# Substitutions in an antibody Fv against a transposase

Target, a transposase: MITNPIAFEKDKLIRSVYSKQKDIAALLLKHRNRQEVAHLVYKWQTHKNFFMQNAAVTKIPLDELKDRHKQVTQLLEQVELYTIK

Starting Fv, with each chain numbered sequentially: VH: QVQLVQSGAEVKKPGASVKVSCKASGYNITYFNINWMRQAPGQGLEWMGWINTRDGETTYADKFQGRVTFTLDTSISTAYMELSRLRSDDTAVYYCARNFVGFDILDYWGQGTLVTVSS VL: DVVMTQSPLSLPVTLGQPASISCRSSQSLYPRVMGNALHWYLQKPGQSPQLLIYLASDRLSGVPDRFSGSGSGTDFTLKISRVEAEDVGVYYCMQFLQDPYTFGQGTKLEIK

Modelled complex:
């Protein structure tokens, strides 16, 4: 039973971001010797500092977390397009 | 074909300095940070720090602060580590490694450079 | 500093038998969003270290599926389901949660 709707929604977004980050990592690592993916690796690193700090995730406003979730989703789509080829 | 090739072994006396090079090929060095590690004979790995190859920003482990300097020459795709005021316990194999920065994965390593400090 | 403690430090194994290596951290490596901040490396004799497992449990492309990583928080395990001759070397866990990044002492796997 979820007693805080905002906390529940944040938890779902956080789990989704984690899943997408792992998918990004797997694809970029599989193709890590290709120079054309280096730009995508650089874009991906900007999310590391946001999500790696202890306790910082629980302090993120919901609207900011939604925006970051959208950015990670778009990055995964870009990575998928480049790595299909 | 990503490759990091390091400079050759060095023998130094206490108090001297050593500068180890790490030449990157098969990719653009400015897209991946370079980390430096060392491994004393028969012992484990020790992280020394990294250099951001895009802007030259460095991070040194506290143990080495003040004695180590990381530099970069992007025109020849080469990173450098200089360690000064060498002591006998600085005897080690020194490694550079490419940092796959999203999760700090050290995915390609140089072959290592043995630095021996003896009187 | 985060202290990484491996056991055993020496691991003689018969070919074809399983092997298990433990790694414990002095503080939790789970930052909630990115998964566990732990990687496993293998250093074969005379070679530089090579990545096997990232984020505690994810196998690098090209690493045989007999290698698996598990654990969370402070306790992590690397398992080899059937040891082969090419698996000989020293296995290191590494944490990257905070500076300085630290390695375990290493576990030397040998064929007996």
């Amino acid at each position: 039973m979820i007693t805080n709707p905002i906390a529940f929604e944040k938890d779902k977004l956080i789990r989704s971001v984690y899943s997408k980050q792992k998918d990004i990592a797997a694809l970029l690592l599989k193709h890590r010797n290709r120079q054309e993916v280096a730009h995508l690796v650089y874009k991906w690193q900007t999310h590391k500092n946001f999500f790696m700090q202890n306790a910082a995730v629980t302090k993120i406003p919901l609207d900011e977390l939604k925006d970051r979730h959208k950015q990670v989703t778009q990055l995964l789509e870009q990575v998928e397009l480049y790595t299909i080829k | 074909q990503v490759q990091l090739v390091q400079s050759g072994a060095e023998v130094k006396k206490p108090g001297a300095s050593v500068k180890v090079s790490c030449k990157a090929s098969g990719y653009n060095i400015t897209y991946f940070n370079i980390n430096w590690m060392r491994q004393a004979p028969g012992q484990g790995l020790e992280w020394m720090g990294w250099i951001n190859t895009r802007d030259g920003e460095t991070t040194y482990a506290d143990k080495f602060q003040g004695r180590v300097t990381f530099t970069l020459d992007t025109s020849i795709s080469t990173a450098y580590m200089e360690l000064s005021r060498l002591r006998s316990d600085d005897t080690a194999v020194y490694y550079c490694a490419r940092n796959f920065v999203g999760f700090d994965i050290l995915d390609y390593w140089g072959q290592g450079t043995l630095v021996t400090v003896s009187s | 500093d985060v202290v990484m403690t491996q056991s055993p430090l020496s691991l003689p194994v018969t070919l074809g038998q399983p092997a298990s290596i433990s790694c414990r951290s002095s503080q939790s490596l789970y930052p909630r969003v990115m998964g566990n901040a732990l990687h496993w490396y293998l250093q074969k004799p005379g070679q530089s270290p090579q990545l096997l497992i990232y984020l505690a449990s994810d196998r690098l492309s090209g690493v045989p599926d007999r290698f698996s990583g598990s654990g969370s928080g402070t306790d992590f395990t690397l398992k080899i389901s059937r040891v082969e001759a090419e698996d000989v070397g020293v296995y290191y866990c590494m944490q990257f949660l905070q500076d300085p990044y630290t390695f375990g002492q290493g576990t030397k796997l040998e064929i007996k």

All structures and binding outcomes described here were predicted by computation, and none was measured.

(1) VH N28Q was predicted to leave binding about the same, and the starting design remained the baseline. VH N28, in CDR-H1, only grazed target Q35, and the longer glutamine held no consistent contact. Neither amide appeared to contribute much at this edge of the site.

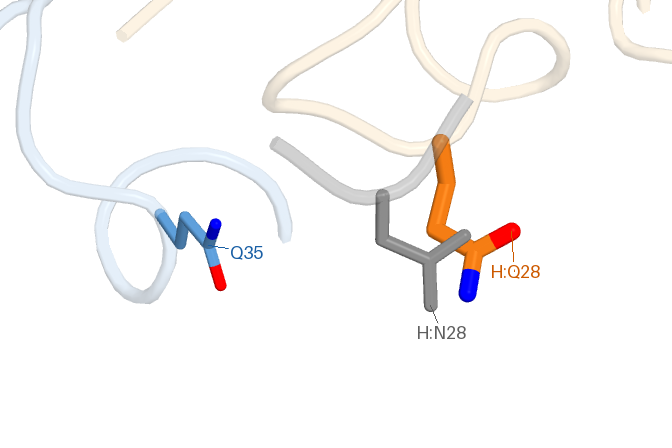
VH N28Q beside target Q35, with the old side chain in gray, the new one in orange and the target residue in blue. Here and below, any dashes link polar atoms that lie close in one sampled model; the text counts only contacts that most of the models share.

(2) Following VH Y108V, the target was predicted to be bound about as well as by the baseline. The CDR-H3 tyrosine had rested against target R32, whereas valine made no lasting contact. Among other shifts, VL L60 also left target R32, and VH R98 gained a hydrogen bond to target N33 while approaching the like charge of target R32. Gains and losses may have balanced, and the tyrosine was retained.

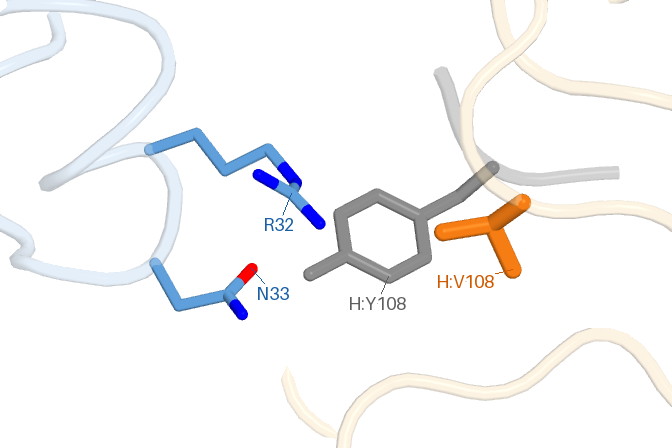
VH Y108V with target R32 and N33.

(3) Predicted affinity after VL P31H stood far above that of the baseline. The CDR-L1 proline had no stable contact with the target, but histidine packed against target F51 and M52. Nearby, VL R32 replaced VL V33 against target I14, VL V33 gained a backbone hydrogen bond to target Q21, and VL M34 met target K48. The imidazole ring plausibly suited the aromatic and sulfur-containing side chains, and removing proline's backbone constraint may also have let the loop settle. This variant became the baseline.

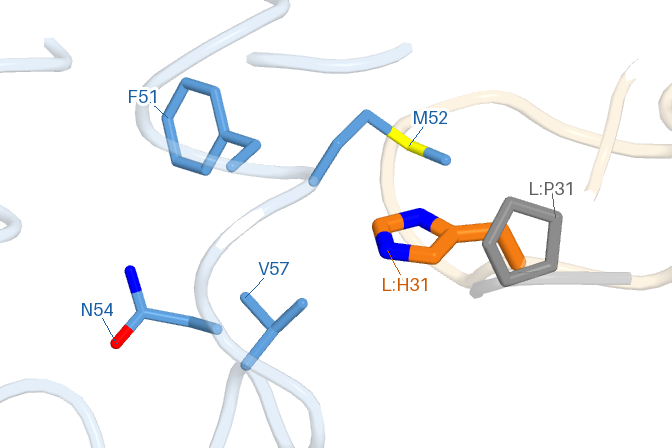
VL P31H with target F51, M52, N54 and V57.

(4) With VH G26S, binding was expected to stay roughly level with the baseline. Glycine and serine alike only brushed target N33 and Q35 from CDR-H1, so the added hydroxyl apparently found no useful partner. VH F100 lost its contact with target R32 at no evident cost. The substitution was not kept.

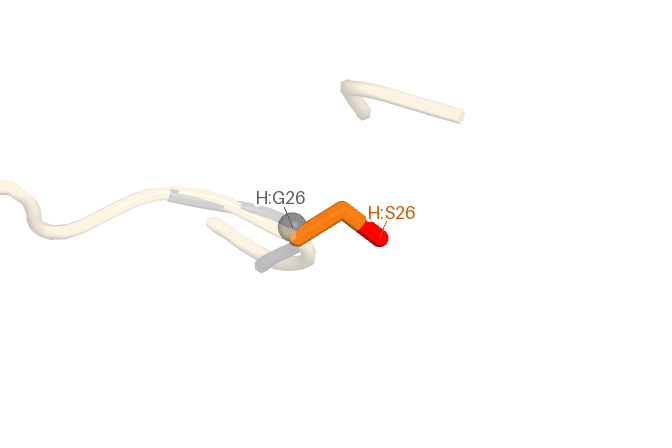
VH G26S, with no target residue near enough to be drawn.

(5) According to the prediction, VL V33A would make little difference to binding. Alanine at this CDR-L1 position preserved the backbone hydrogen bond to target Q21 and the packing against target F51, but fell short of target V57. The extra methyl groups of valine therefore seemed dispensable. The baseline was unchanged.

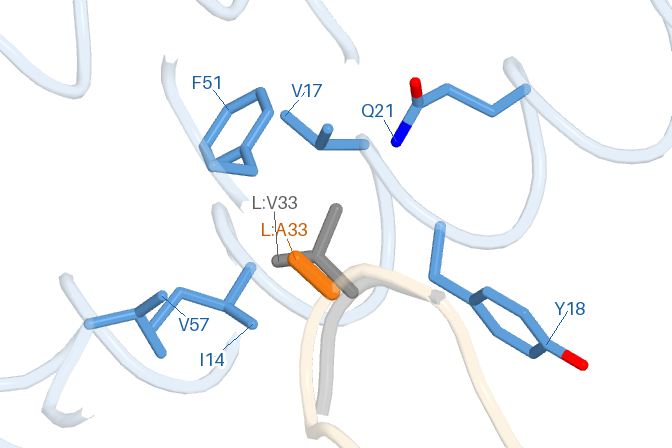
VL V33A with target I14, V17, Y18, Q21, F51 and V57.

(6) Following VH G102E, the target was predicted to be bound far more weakly than by the baseline. The CDR-H3 glycine had lain just within reach of target W44 and K48. Glutamate packed against target W44, but VH F100 and F103 both lost their hold on that ring, and VL H31 parted from target M52. A carboxylate is costly to shield from water and probably disrupted this aromatic cluster. The substitution was discarded.

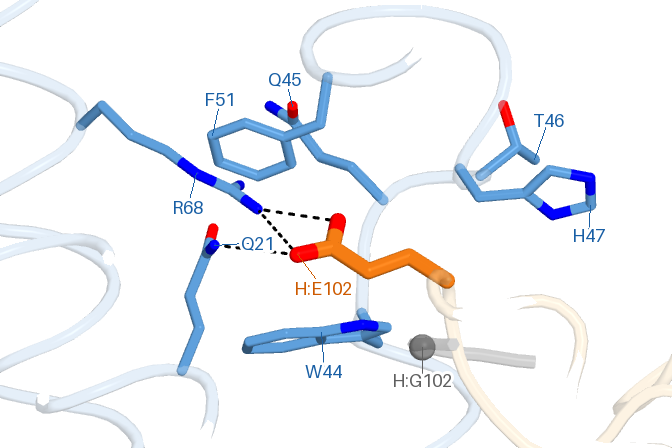
VH G102E with surrounding target residues, including Q21, W44, H47 and F51.

(7) Computed affinity after VH I105Y fell far below that of the baseline. Both side chains lay against target L29 from CDR-H3. Elsewhere, VL V33 lost its backbone hydrogen bond to target Q21, while VH Y31 gained one to target Y42. These changes did not explain so large a drop, although the bigger, more polar ring may have fitted poorly in a space suited to an aliphatic group. Isoleucine was retained.

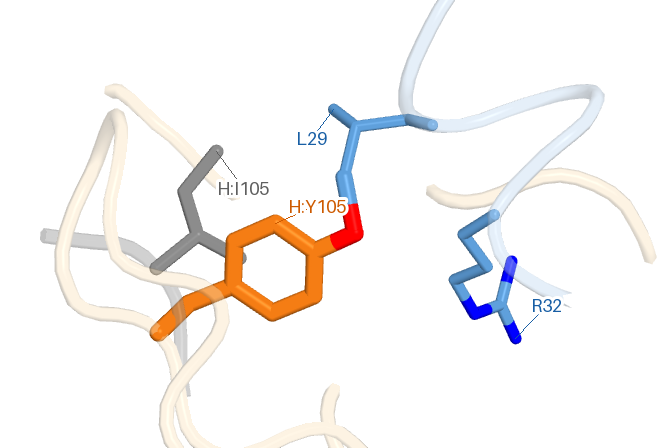
VH I105Y with target L29 and R32.

(8) Once VH G102F was introduced, binding was expected to increase relative to the baseline. Where glycine had only skimmed target W44 and K48, phenylalanine packed against both and against target Q21 and H47. Unlike glutamate, it left the contacts of VH F100 and F103 with target W44 intact, suggesting that the site had room for a large side chain and preferred a nonpolar ring. This apparently outweighed the loss of hydrogen bonds from VH Y108 to target N33 and from VL V33 to target Q21, and of VL M34 packing against target K48. The substitution joined VL P31H in the baseline.

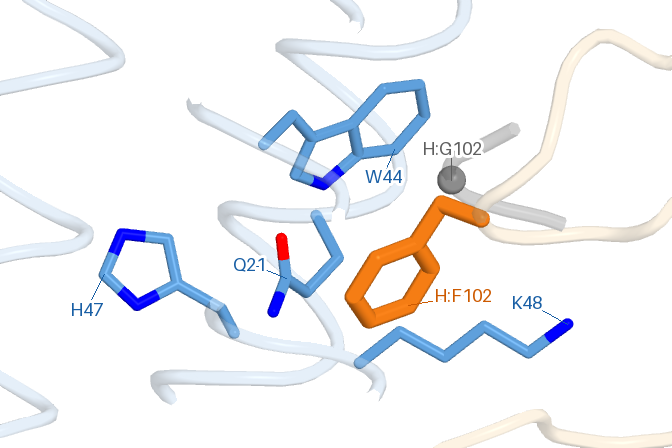
VH G102F with target Q21, W44, H47 and K48.

(9) VH V101G was predicted to make binding much stronger. The CDR-H3 valine had leaned on target Q45, whereas glycine made only glancing contact with target V41, W44 and Q45, so local packing did not account for the gain. VL V33 recovered its backbone hydrogen bond to target Q21 and exchanged target V57 for V17, VL R32 took up target V57, and VL S61 left target K30. Replacing a β-branched residue with flexible glycine may have eased the loop beside VH F102 and let CDR-L1 seat better. The substitution was carried forward.

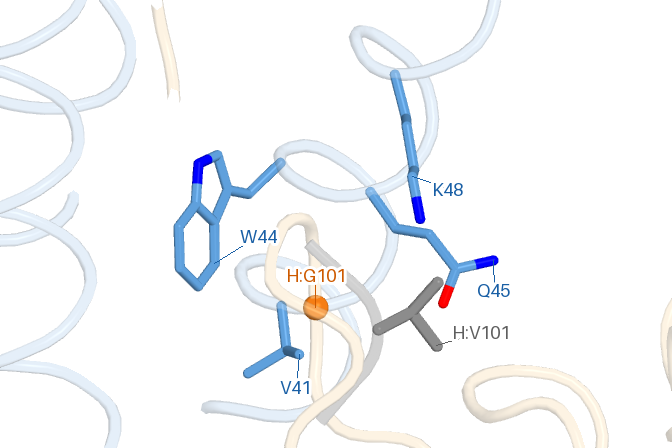
VH V101G with target V41, W44, Q45 and K48.

(10) Following VH G26Y, the target was expected to be bound about as well as by the new baseline. Despite its size, tyrosine only grazed target Q35, as glycine had. Together with the serine variant, this suggested that the position lay too far out for its side chain to matter. Glycine was kept.

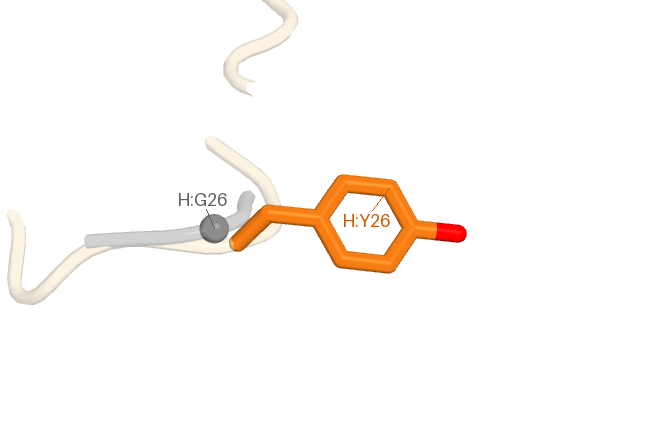
VH G26Y, with no target residue within drawing distance.

(11) Modelled affinity after VL L60Y stood about level with that of the baseline. Tyrosine preserved the packing of the CDR-L2 leucine against target L29 and R32 and added a hydrogen bond to the latter. Target R32 also gained a salt bridge with VH D107 and a hydrogen bond with VH Y108. These polar interactions may have done little more than replace those with water. The substitution was not adopted.

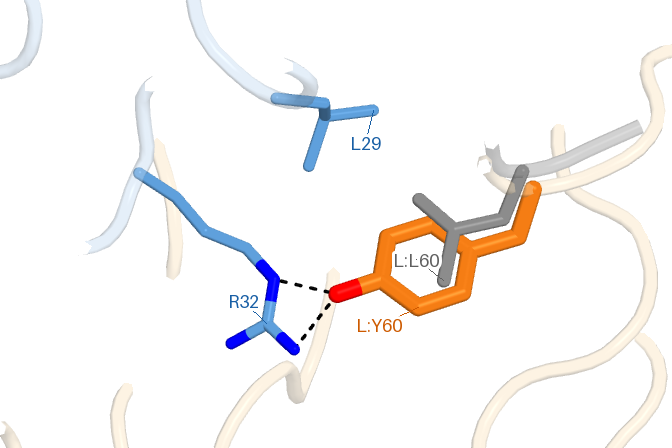
VL L60Y with target L29 and R32.

(12) With VH T58A, binding was expected to remain close to the baseline. Neither threonine nor alanine at this CDR-H2 position engaged the target consistently, which probably explained the lack of effect. Threonine stayed in place.

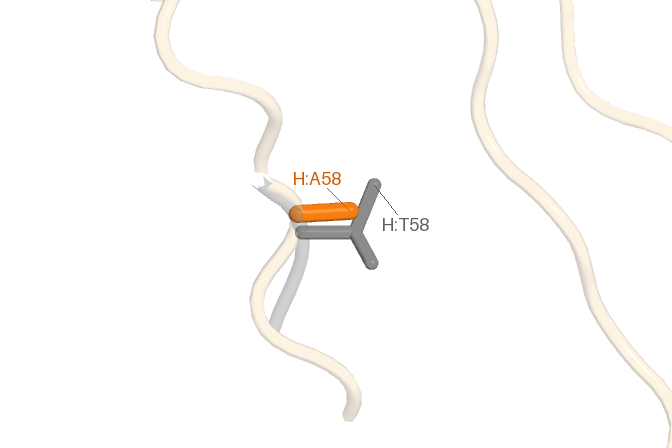
VH T58A, with no target residue close enough to appear.

(13) On this prediction, VH Y31L would leave binding essentially unchanged. From CDR-H1, leucine covered target A38, H39 and Y42, as tyrosine had. The patch seemed to accept nonpolar bulk without requiring a ring or a hydroxyl. The baseline kept tyrosine.

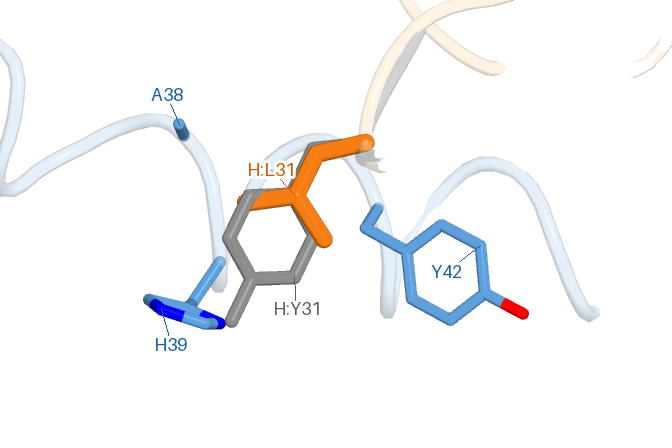
VH Y31L with target A38, H39 and Y42.

(14) Following VL V33L, the target was predicted to be held about as tightly as by the baseline. Leucine maintained the contacts with target V17 and F51 and the backbone hydrogen bond to target Q21, and extended to target I14 and V57. As with alanine earlier, side-chain size appeared to matter little, perhaps because the hydrogen bond and the contact with target F51 persisted. Valine was retained.

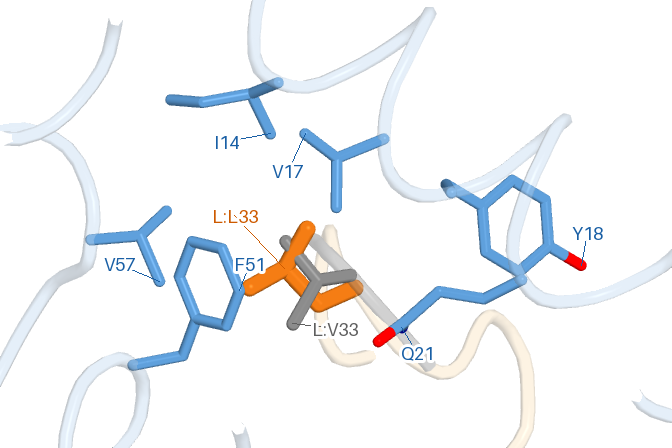
VL V33L with target I14, V17, Y18, Q21, F51 and V57.

(15) Predicted affinity after VH F32I was on a par with that of the baseline. Isoleucine reproduced the packing of the CDR-H1 phenylalanine against target A38 and V41, and VH Y27 also came to rest on target A38. Either an aromatic or an aliphatic group seemed adequate for these small nonpolar residues. The baseline was unchanged.

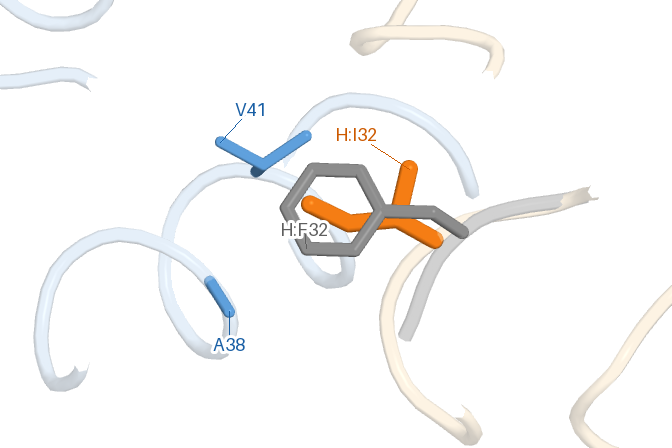
VH F32I with target A38 and V41.

The best design overall combined VL P31H, VH G102F and VH V101G. It was predicted to bind far better than the starting Fv, and its interface was modelled with confidence.

Final Fv: VH: QVQLVQSGAEVKKPGASVKVSCKASGYNITYFNINWMRQAPGQGLEWMGWINTRDGETTYADKFQGRVTFTLDTSISTAYMELSRLRSDDTAVYYCARNFGFFDILDYWGQGTLVTVSS VL: DVVMTQSPLSLPVTLGQPASISCRSSQSLYHRVMGNALHWYLQKPGQSPQLLIYLASDRLSGVPDRFSGSGSGTDFTLKISRVEAEDVGVYYCMQFLQDPYTFGQGTKLEIK

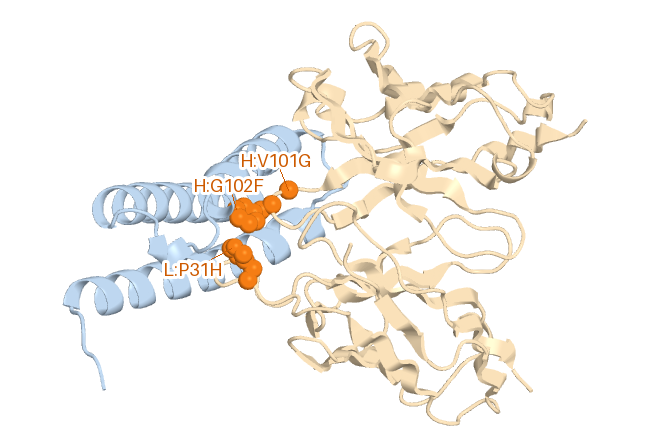
The whole final complex, with the target in pale blue, the Fv in pale orange and the side chains that differ from the start as orange spheres.

Against this target, the predictions favored a nonpolar CDR-H3 core, with aromatic rings at VH 100, 102 and 103 around target W44, glycine at VH 101 (tested only alongside VH F102), and isoleucine at VH 105 against target L29. In CDR-L1, they favored histidine over proline at VL 31, beside target M52, and accepted aliphatic residues of varied size at VL 33, against target F51. Salt bridges from VH D104 to target K48, VL D58 to target K22 and VL R32 to target D11 accompanied this core, although none was tested by substitution. Changes at VH 26, 28, 31, 32, 58 and 108 and at VL 60 made little predicted difference, even where they added contacts. The choices to avoid, on these predictions, were glutamate at VH 102, tyrosine at VH 105, proline at VL 31 and valine at VH 101 next to VH F102.